Scientist: What surface does this nanobody cover on its target, the (S)-ureidoglycine aminohydrolase cupin domain-containing protein from Rhodocyclaceae?

The target sequence is: MSRIVSFNESSAAPEAFAPAAERIVSGNPQQVALNHYEGADGRLLAGEWRCDPGAWRLVYDPDEYEFCQILEGHIRLTDEAGRAREYRAGDAFVIEAGFRGTWETLSYCRKHYVICRIPAA

The starting nanobody is: EVQLVESGGGLVQPGGSLRLSCAASGFTFSYYDMSWVRQAPGKGLEWIGRIRYSGSTDYNPSLQSLVTISRDNSKNTLYLQMNSLRAEDTATYYCARENFFTKELAYWGQGTTVTVSS

In silico complex, binder last:
Amino acid sequence: MSRIVSFNESSAAPEAFAPAAERIVSGNPQQVALNHYEGADGRLLAGEWRCDPGAWRLVYDPDEYEFCQILEGHIRLTDEAGRAREYRAGDAFVIEAGFRGTWETLSYCRKHYVICRIPAA
Amino acid sequence: EVQLVESGGGLVQPGGSLRLSCAASGFTFSYYDMSWVRQAPGKGLEWIGRIRYSGSTDYNPSLQSLVTISRDNSKNTLYLQMNSLRAEDTATYYCARENFFTKELAYWGQGTTVTVSS
């Protein structure tokens, strides 16, 4: 039976990180995540992520999906075919398993996220 | 506090086998993808492979036939089995935990040294 987990009442410790230098395309995208929820035996994570301006290459594992709700800032996602989409505060999107492309944080960004690991049948 | 402690290194003859262990504490081990990495004396880091939370594995293609990665979630322990060892496999071997977001290896053990020598 599940319980309600409020981000405002969570004790998640901030974790700071950055992409490896060889994956960085531009800027200095320093990141912080507060992973407020870990459940379903590690298959579901939820929290808040923050990022300084910069761009880096992304590769999602074959079972990983991410819902993103931008709270603040401006980002651009570009796929391997070069198709770009931009998102701003109030926008939401899903990054599907196996996505490859580039995330660019155009201005300081905060987002809520849900990451799901959904194994293939 | 995340801690990773490797063990099982030592001197081994060419052609021999060795199993390394990595004891994990301070986090829910079964939820995280883990990797083994090695560094030969005077050389850079070489990624060996990863094991997912689910148990599935990915290997460096150049090492795939020589190594097997496994995990025992009930003991919070990661393993590296190495076979048919050669002098070039002499290195310090590290286990590491992935960052969930970047897939970078964010937490590392101190390493265990394997020397392959006749």
């Amino acid at each position: 039976m599940s319980r309600i987990v409020s981000f405002n009442e969570s004790s998640a410790a901030p974790e700071a990180f950055a992409p490896a230098a060889e994956r960085i395309v531009s800027g200095n995208p320093q990141q912080v995540a507060l992973n407020h929820y870990e459940g379903a035996d590690g298959r579901l994570l939820a929290g808040e992520w923050r990022c300084d301006p910069g761009a880096w290459r992304l590769v999602y594992d074959p079972d990983e999906y991410e819902f993103c709700q931008i709270l603040e800032g401006h980002i651009r996602l570009t796929d391997e075919a070069g198709r770009a989409r931009e998102y701003r505060a109030g926008d939401a999107f899903v990054i599907e398993a196996g996505f490859r492309g580039t995330w660019e944080t155009l201005s300081y960004c905060r987002k809520h996220y849900v990451i799901c690991r959904i194994p293939a049948a | 506090e995340v801690q990773l402690v490797e063990s099982g290194g030592g001197l081994v003859q060419p052609g021999g086998s060795l199993r390394l262990s990595c004891a994990a504490s301070g986090f829910t081990f079964s939820y995280y993808d883990m990797s083994w990495v090695r560094q030969a004396p005077g050389k850079g880091l070489e990624w060996i492979g990863r094991i997912r939370y689910s148990g599935s594995t990915d290997y460096n293609p150049s090492l795939q036939s020589l190594v097997t990665i496994s995990r025992d979630n009930s003991k919070n322990t990661l393993y590296l089995q190495m076979n048919s060892l050669r002098a070039e496999d002499t290195a310090t071997y590290y286990c590491a935990r992935e960052n969930f977001f970047t897939k970078e290896l964010a937490y590392w053990g101190q390493g265990t040294t394997v020397t392959v020598s006749s």

Colleague: It covers a largely hydrophobic patch of strands, including target Phe17, Leu45, Trp49, Tyr113 and Ile115. Nearby lie the target's acidic Asp61, Asp63 and Glu64 and its basic Arg23 and Arg117. All three binding loops, CDR1 to CDR3, take part. Structures and outcomes here are all computed, with no experiment behind any verdict.

Scientist: Let's call the best design so far the baseline. How does the first trial, Y31F, Y53R and K103N, compare with it?

Colleague: Predicted affinity falls sharply, so the baseline stays. Binder Tyr31 in CDR1 ordinarily rests against target Asp41 and Gly42, Tyr53 in CDR2 hydrogen-bonds to target Asp63, and Lys103 in CDR3 pairs with target Asp61 and Glu64. The variant cannot be placed reliably, so its contacts are unknown, and no single swap can take the blame.

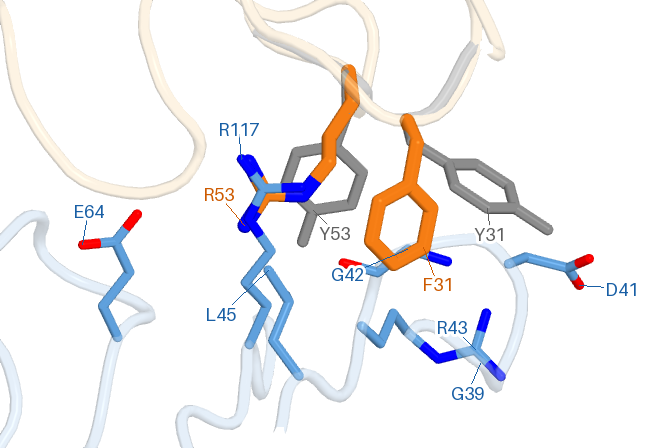
Y31F and Y53R are laid onto the earlier pose near target Asp41, Gly42 and Arg117, with old side chains gray, new ones orange and target residues blue. In every panel, a dashed line is a polar contact in that particular model; the description keeps to bonds found in a majority of the models.

Scientist: What about R50S alone, in CDR2?

Colleague: It is predicted to be strongly deleterious and is dropped. Binder Arg50 forms a salt bridge with target Asp61, and with serine there, no dependable binding mode emerges. A short, neutral side chain probably cannot replace a long, positive one at this acidic loop.

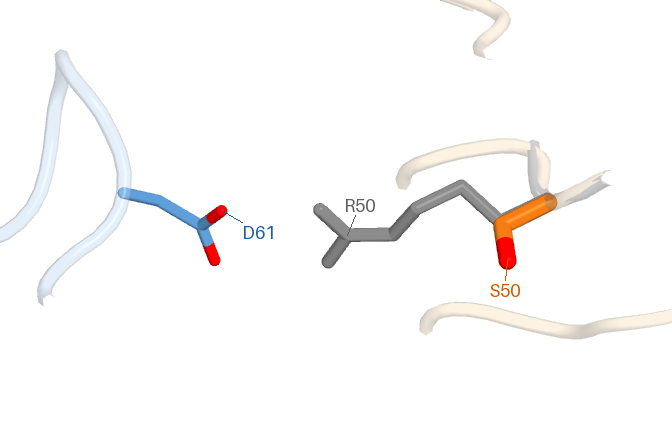
R50S is overlaid on the earlier pose beside target Asp61.

Scientist: And K103Y, in CDR3?

Colleague: That underperforms badly in silico and is discarded. Tyrosine cannot reproduce the lysine's salt bridges to target Asp61 and Glu64, and the binder's position becomes uncertain. I infer that this acidic cluster favors positive partners from both CDR2 and CDR3.

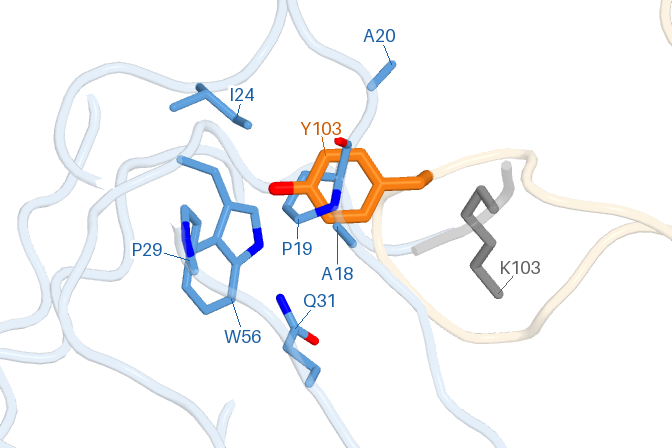
K103Y is superimposed on the earlier pose, with target Pro19, Gln31 and Trp56 drawn.

Scientist: What happens with Y53N, F100W and E104W together?

Colleague: Predicted binding is greatly reduced, and none is kept. In the baseline, binder Tyr53 bonds to target Asp63, while in CDR3 Phe100 lies against target Leu45 and Arg117, and Glu104 pairs with target Arg23. Two bulky tryptophans might crowd the loop, but without a trustworthy structure I cannot separate that from the loss of polar contacts.

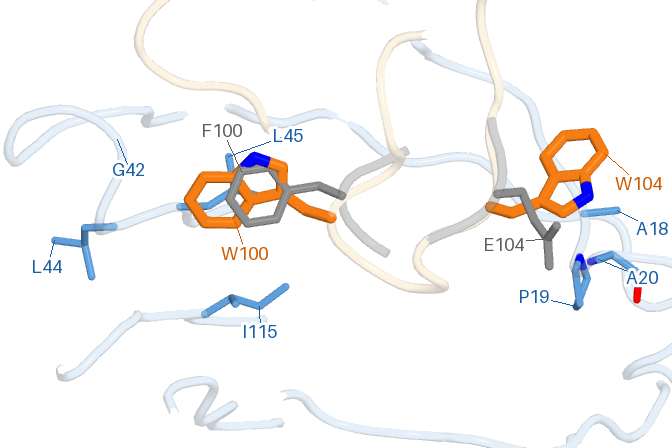
F100W and E104W appear with target Pro19, Ala20, Leu45 and Ile115.

Scientist: How does R50T with E104Y fare?

Colleague: It is expected to be a much weaker binder, so the baseline holds. The swaps remove the charges that pair with target Asp61 and Arg23, and the prediction settles on no clear arrangement. Given R50S, losing binder Arg50 could be enough, so this trial says little about tyrosine at 104.

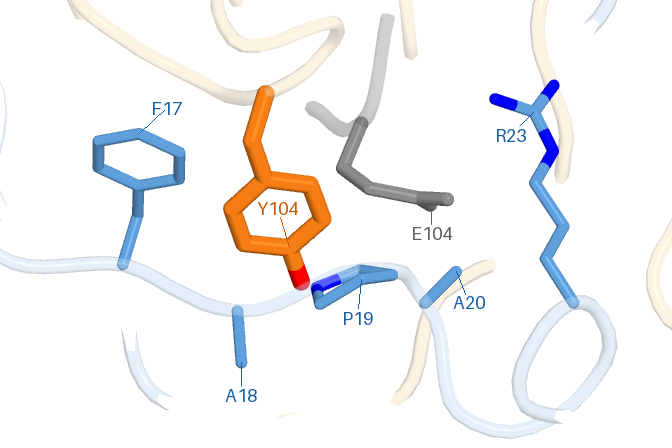
E104Y is shown near target Phe17, Pro19 and Arg23.

Scientist: What does F100M do?

Colleague: It is predicted to be neutral, and phenylalanine stays. Methionine keeps the contact with target Leu45 but loses the one with Arg117, while binder Glu98 comes close to the like-charged target Asp61. A long, flexible hydrophobic side chain seems an adequate substitute for the ring.

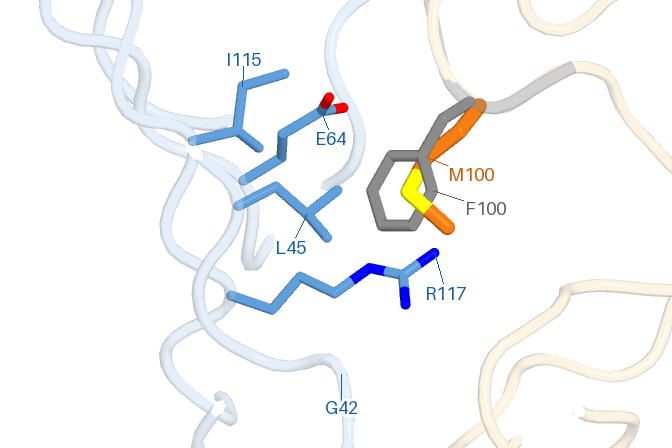
F100M sits among target Leu45, Ile115 and Arg117.

Scientist: And D33L, in CDR1?

Colleague: Predicted affinity falls steeply, and the swap is rejected. Binder Asp33 lies near target Asp61, a possible repulsion, but also forms a salt bridge with target Arg117. The leucine variant has no reliable placement. Presumably the bridge, or simply a small polar residue among these charges, is worth more than relief from the repulsion.

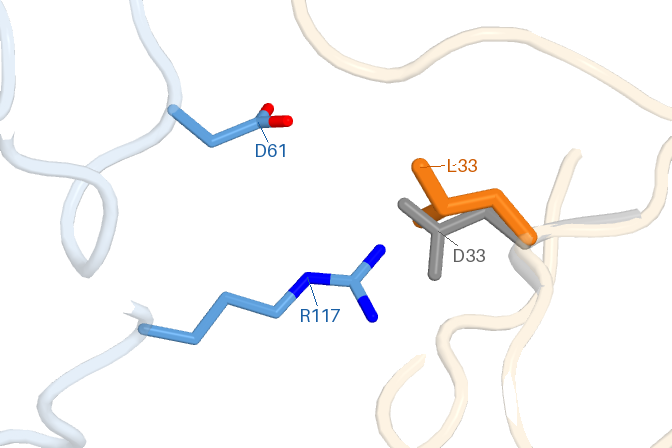
D33L is laid onto the earlier pose near target Asp61 and Arg117.

Scientist: What about F101H, in CDR3?

Colleague: It outperforms the baseline in silico and takes its place. Phenylalanine contacts target Phe17, Ala33, Trp49, Tyr113 and Ile115. Histidine keeps all but Ile115 and adds hydrogen bonds to target Asn35 and Tyr113, while binder Tyr32 settles against target Glu38. This aromatic pocket has polar groups too, which likely suits a compact ring that can both pack and hydrogen-bond.

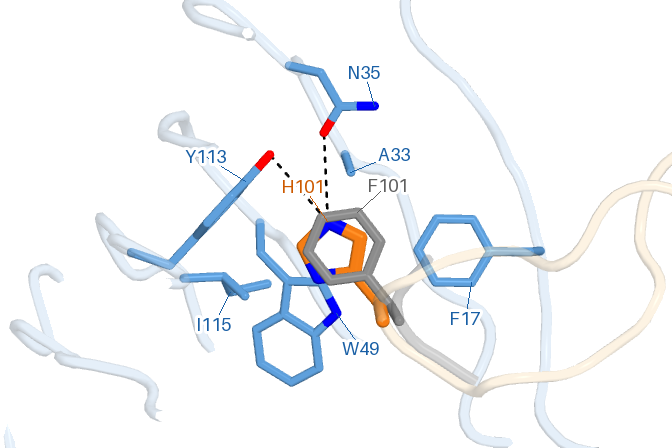
F101H is surrounded by target Phe17, Asn35, Trp49 and Tyr113.

Scientist: With His101 in the binder, what do Y31H and E104Y do?

Colleague: Predicted binding is improved, and both carry forward. Binder His31 keeps the tyrosine's contacts with target Glu38, Asp41 and Gly42, and its backbone bond to Arg117, while adding a hydrogen bond to Glu38. Binder Tyr104 gives up the salt bridge to target Arg23 and a bond to Ala20's backbone, but spreads along target Phe17 through Ala20. Either swap could supply the gain. Since tyrosine is acceptable here, R50T looks the likelier culprit in the earlier pair.

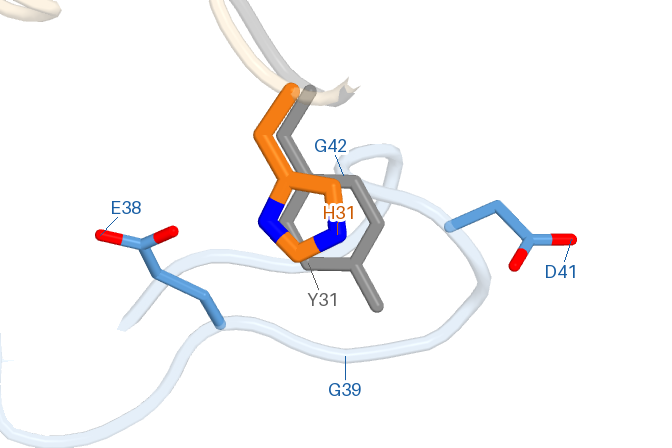
Y31H is shown beside target Glu38, Asp41 and Gly42.

Scientist: How does F100K compare with that baseline?

Colleague: It underperforms by a wide margin in silico and is dropped. Binder Phe100 now touches target Asn35, Glu38, Leu45 and Arg117. Lysine gains a salt bridge to Glu38 but retains only the Leu45 packing, and binder His31 loses its backbone bond to target Arg117. A new charge pair apparently cannot repay the loss of a broad hydrophobic surface.

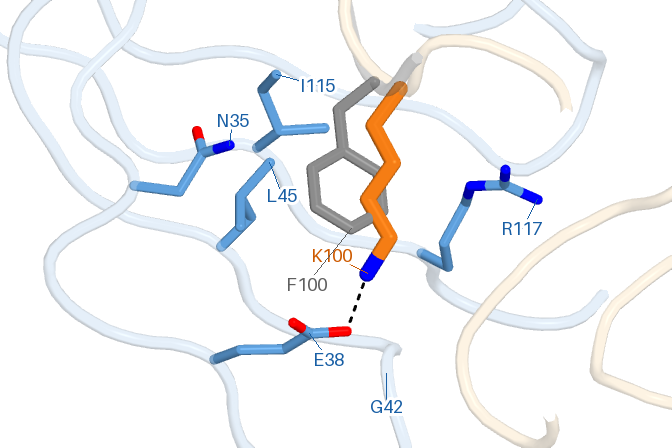
F100K appears with target Asn35, Glu38, Leu45 and Arg117.

Scientist: And S30H with K103N?

Colleague: Predicted affinity falls, so neither is kept. Binder position 30, in CDR1, only grazes target Asp41 with either side chain. Binder Asn103 loses the lysine's salt bridges to target Asp61 and Glu64 and merely brushes Arg23. The lost charge is the likelier cause, consistent with K103Y, though this pair does not isolate it.

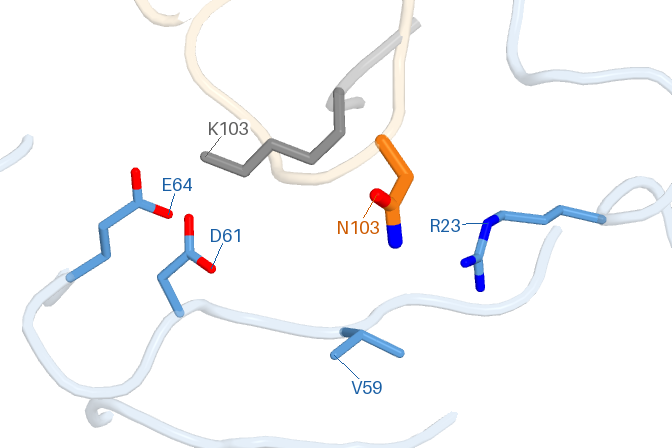
K103N is drawn with target Arg23, Asp61 and Glu64.

Scientist: What comes of F100I with H101Y?

Colleague: The pair is predicted to be highly deleterious, and the baseline stands. It replaces both the binder ring against target Leu45 and the histidine bonded to target Tyr113, leaving no credible pose. Tyrosine may be too long for a pocket that accepts phenylalanine and histidine, but isoleucine could also contribute.

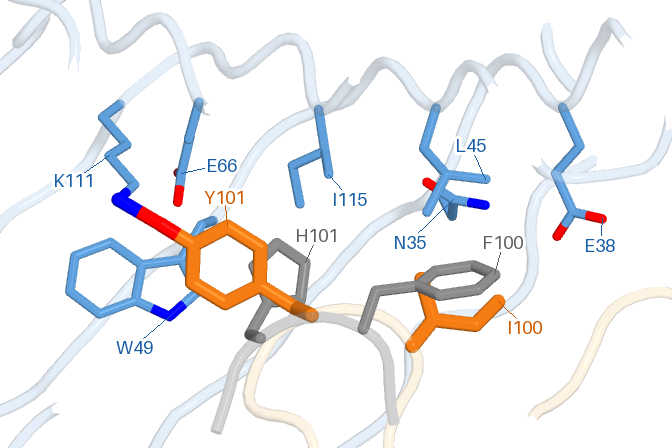
H101Y and F100I are shown with target Leu45, Trp49, Glu66 and Ile115.

Scientist: Then what does F100I do by itself?

Colleague: Predicted binding is reduced, though less severely, and it too is set aside. Isoleucine holds on to target Leu45 but loses Asn35, Glu38 and Arg117, and new contacts elsewhere do not compensate. Since methionine is tolerated in the starting design, reach and shape probably matter alongside hydrophobicity. The comparison also suggests that H101Y adds harm in the preceding pair.

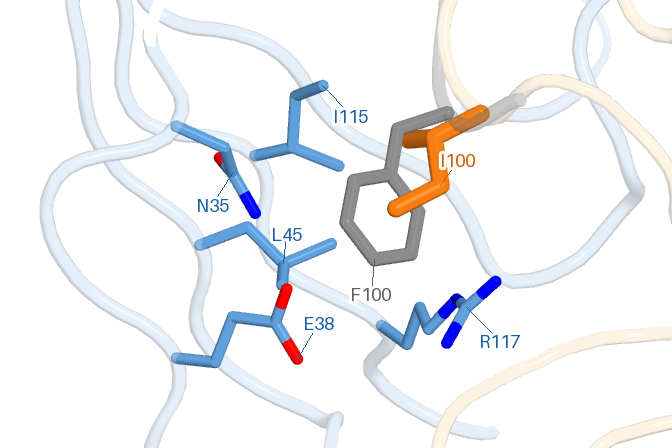
F100I is pictured near target Asn35, Glu38, Leu45 and Arg117.

Scientist: How about R50H, Y53E and Y107N?

Colleague: That variant is expected to be a far weaker binder and is not adopted. Its position on the target is unresolved. Histidine is a poor substitute for binder Arg50's bridge to target Asp61, and glutamate puts a negative charge where binder Tyr53 bonds to target Asp63. Binder Tyr107, in CDR3, only skims target Glu15, so I suspect the CDR2 swaps, without being able to separate them.

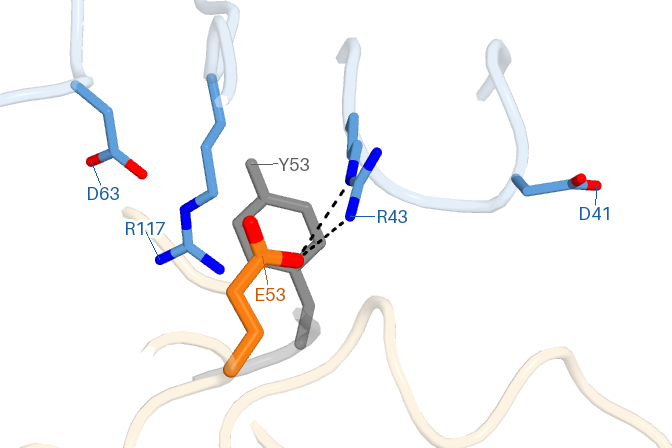
Y53E appears beside target Arg43, Asp63 and Arg117.

Scientist: And T28Y with Y53W?

Colleague: Predicted affinity falls a long way, leaving the baseline in place. Binder Thr28, in CDR1, hardly reaches target Glu38, whereas Tyr53 bonds to target Asp63 and leans on Arg117. Tryptophan lacks that hydroxyl and is bulkier, but the larger residue at 28 might also interfere. The variant's structure is too uncertain to decide.

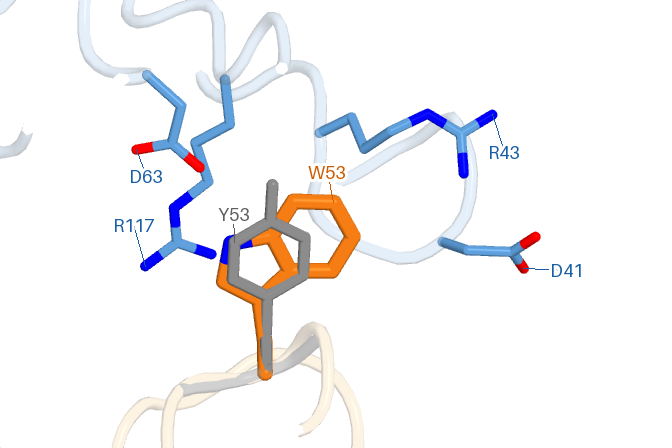
Y53W is overlaid on the earlier pose near target Arg43, Asp63 and Arg117.

Scientist: What do E98R, Y104D and A106E, all in CDR3, do together?

Colleague: Predicted affinity rises, and all three join the baseline. Binder Glu98 has no steady partner, whereas Arg98 forms salt bridges with target Asp61 and Glu64 and bonds to the backbone of Val59. Binder Asp104 trades the tyrosine's packing for a salt bridge to target Arg23 and a bond to Ala20's backbone, much like the original glutamate.

Binder Ala106 makes only glancing contact, and Glu106 sits near the like-charged target Glu15, so its contacts explain no gain. Binder Phe100 also exchanges target Asn35 and Glu38 for Ile115. Better charge matching at 98 and 104 is a plausible reason, but no swap is tested alone.

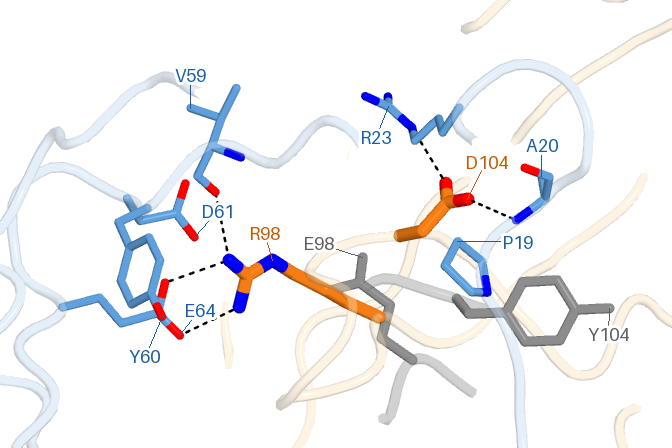
Y104D and E98R are drawn with target Ala20, Arg23, Val59, Asp61 and Glu64.

Scientist: Which design comes out best overall?

Colleague: That one, which carries Y31H, E98R, F101H, E104D and A106E relative to the start and is expected to be a much stronger binder.

Its sequence is: EVQLVESGGGLVQPGGSLRLSCAASGFTFSHYDMSWVRQAPGKGLEWIGRIRYSGSTDYNPSLQSLVTISRDNSKNTLYLQMNSLRAEDTATYYCARRNFHTKDLEYWGQGTTVTVSS

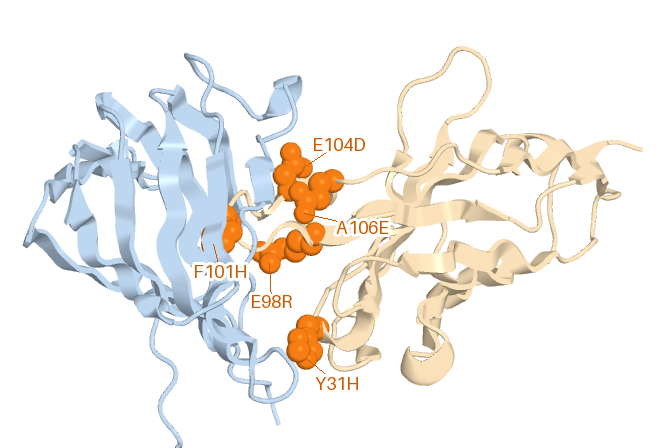
The whole final complex shows the target in pale blue and the binder in pale orange, with side chains that differ from the start as orange spheres.

Scientist: So what does this target want from a binder?

Colleague: The predictions favor long, positive side chains facing target Asp61, Asp63 and Glu64. Binder Arg50 and Lys103 have the clearest support, Arg98 comes from a combined trial, and Arg52 makes salt bridges but is never varied. The target's arginines take acidic partners, binder Asp33 for Arg117 and binder Asp104 for Arg23, although 104 also accepts tyrosine.

On the hydrophobic patch, they favor phenylalanine or methionine at binder position 100 and the compact, polar ring of histidine at 101. Binder His31 and Tyr53 contribute further ring contacts, though the evidence for both comes only from combined swaps.

They disfavor removing the charges at 33, 50 or 103, placing lysine or isoleucine at 100, and probably enlarging the ring at 101.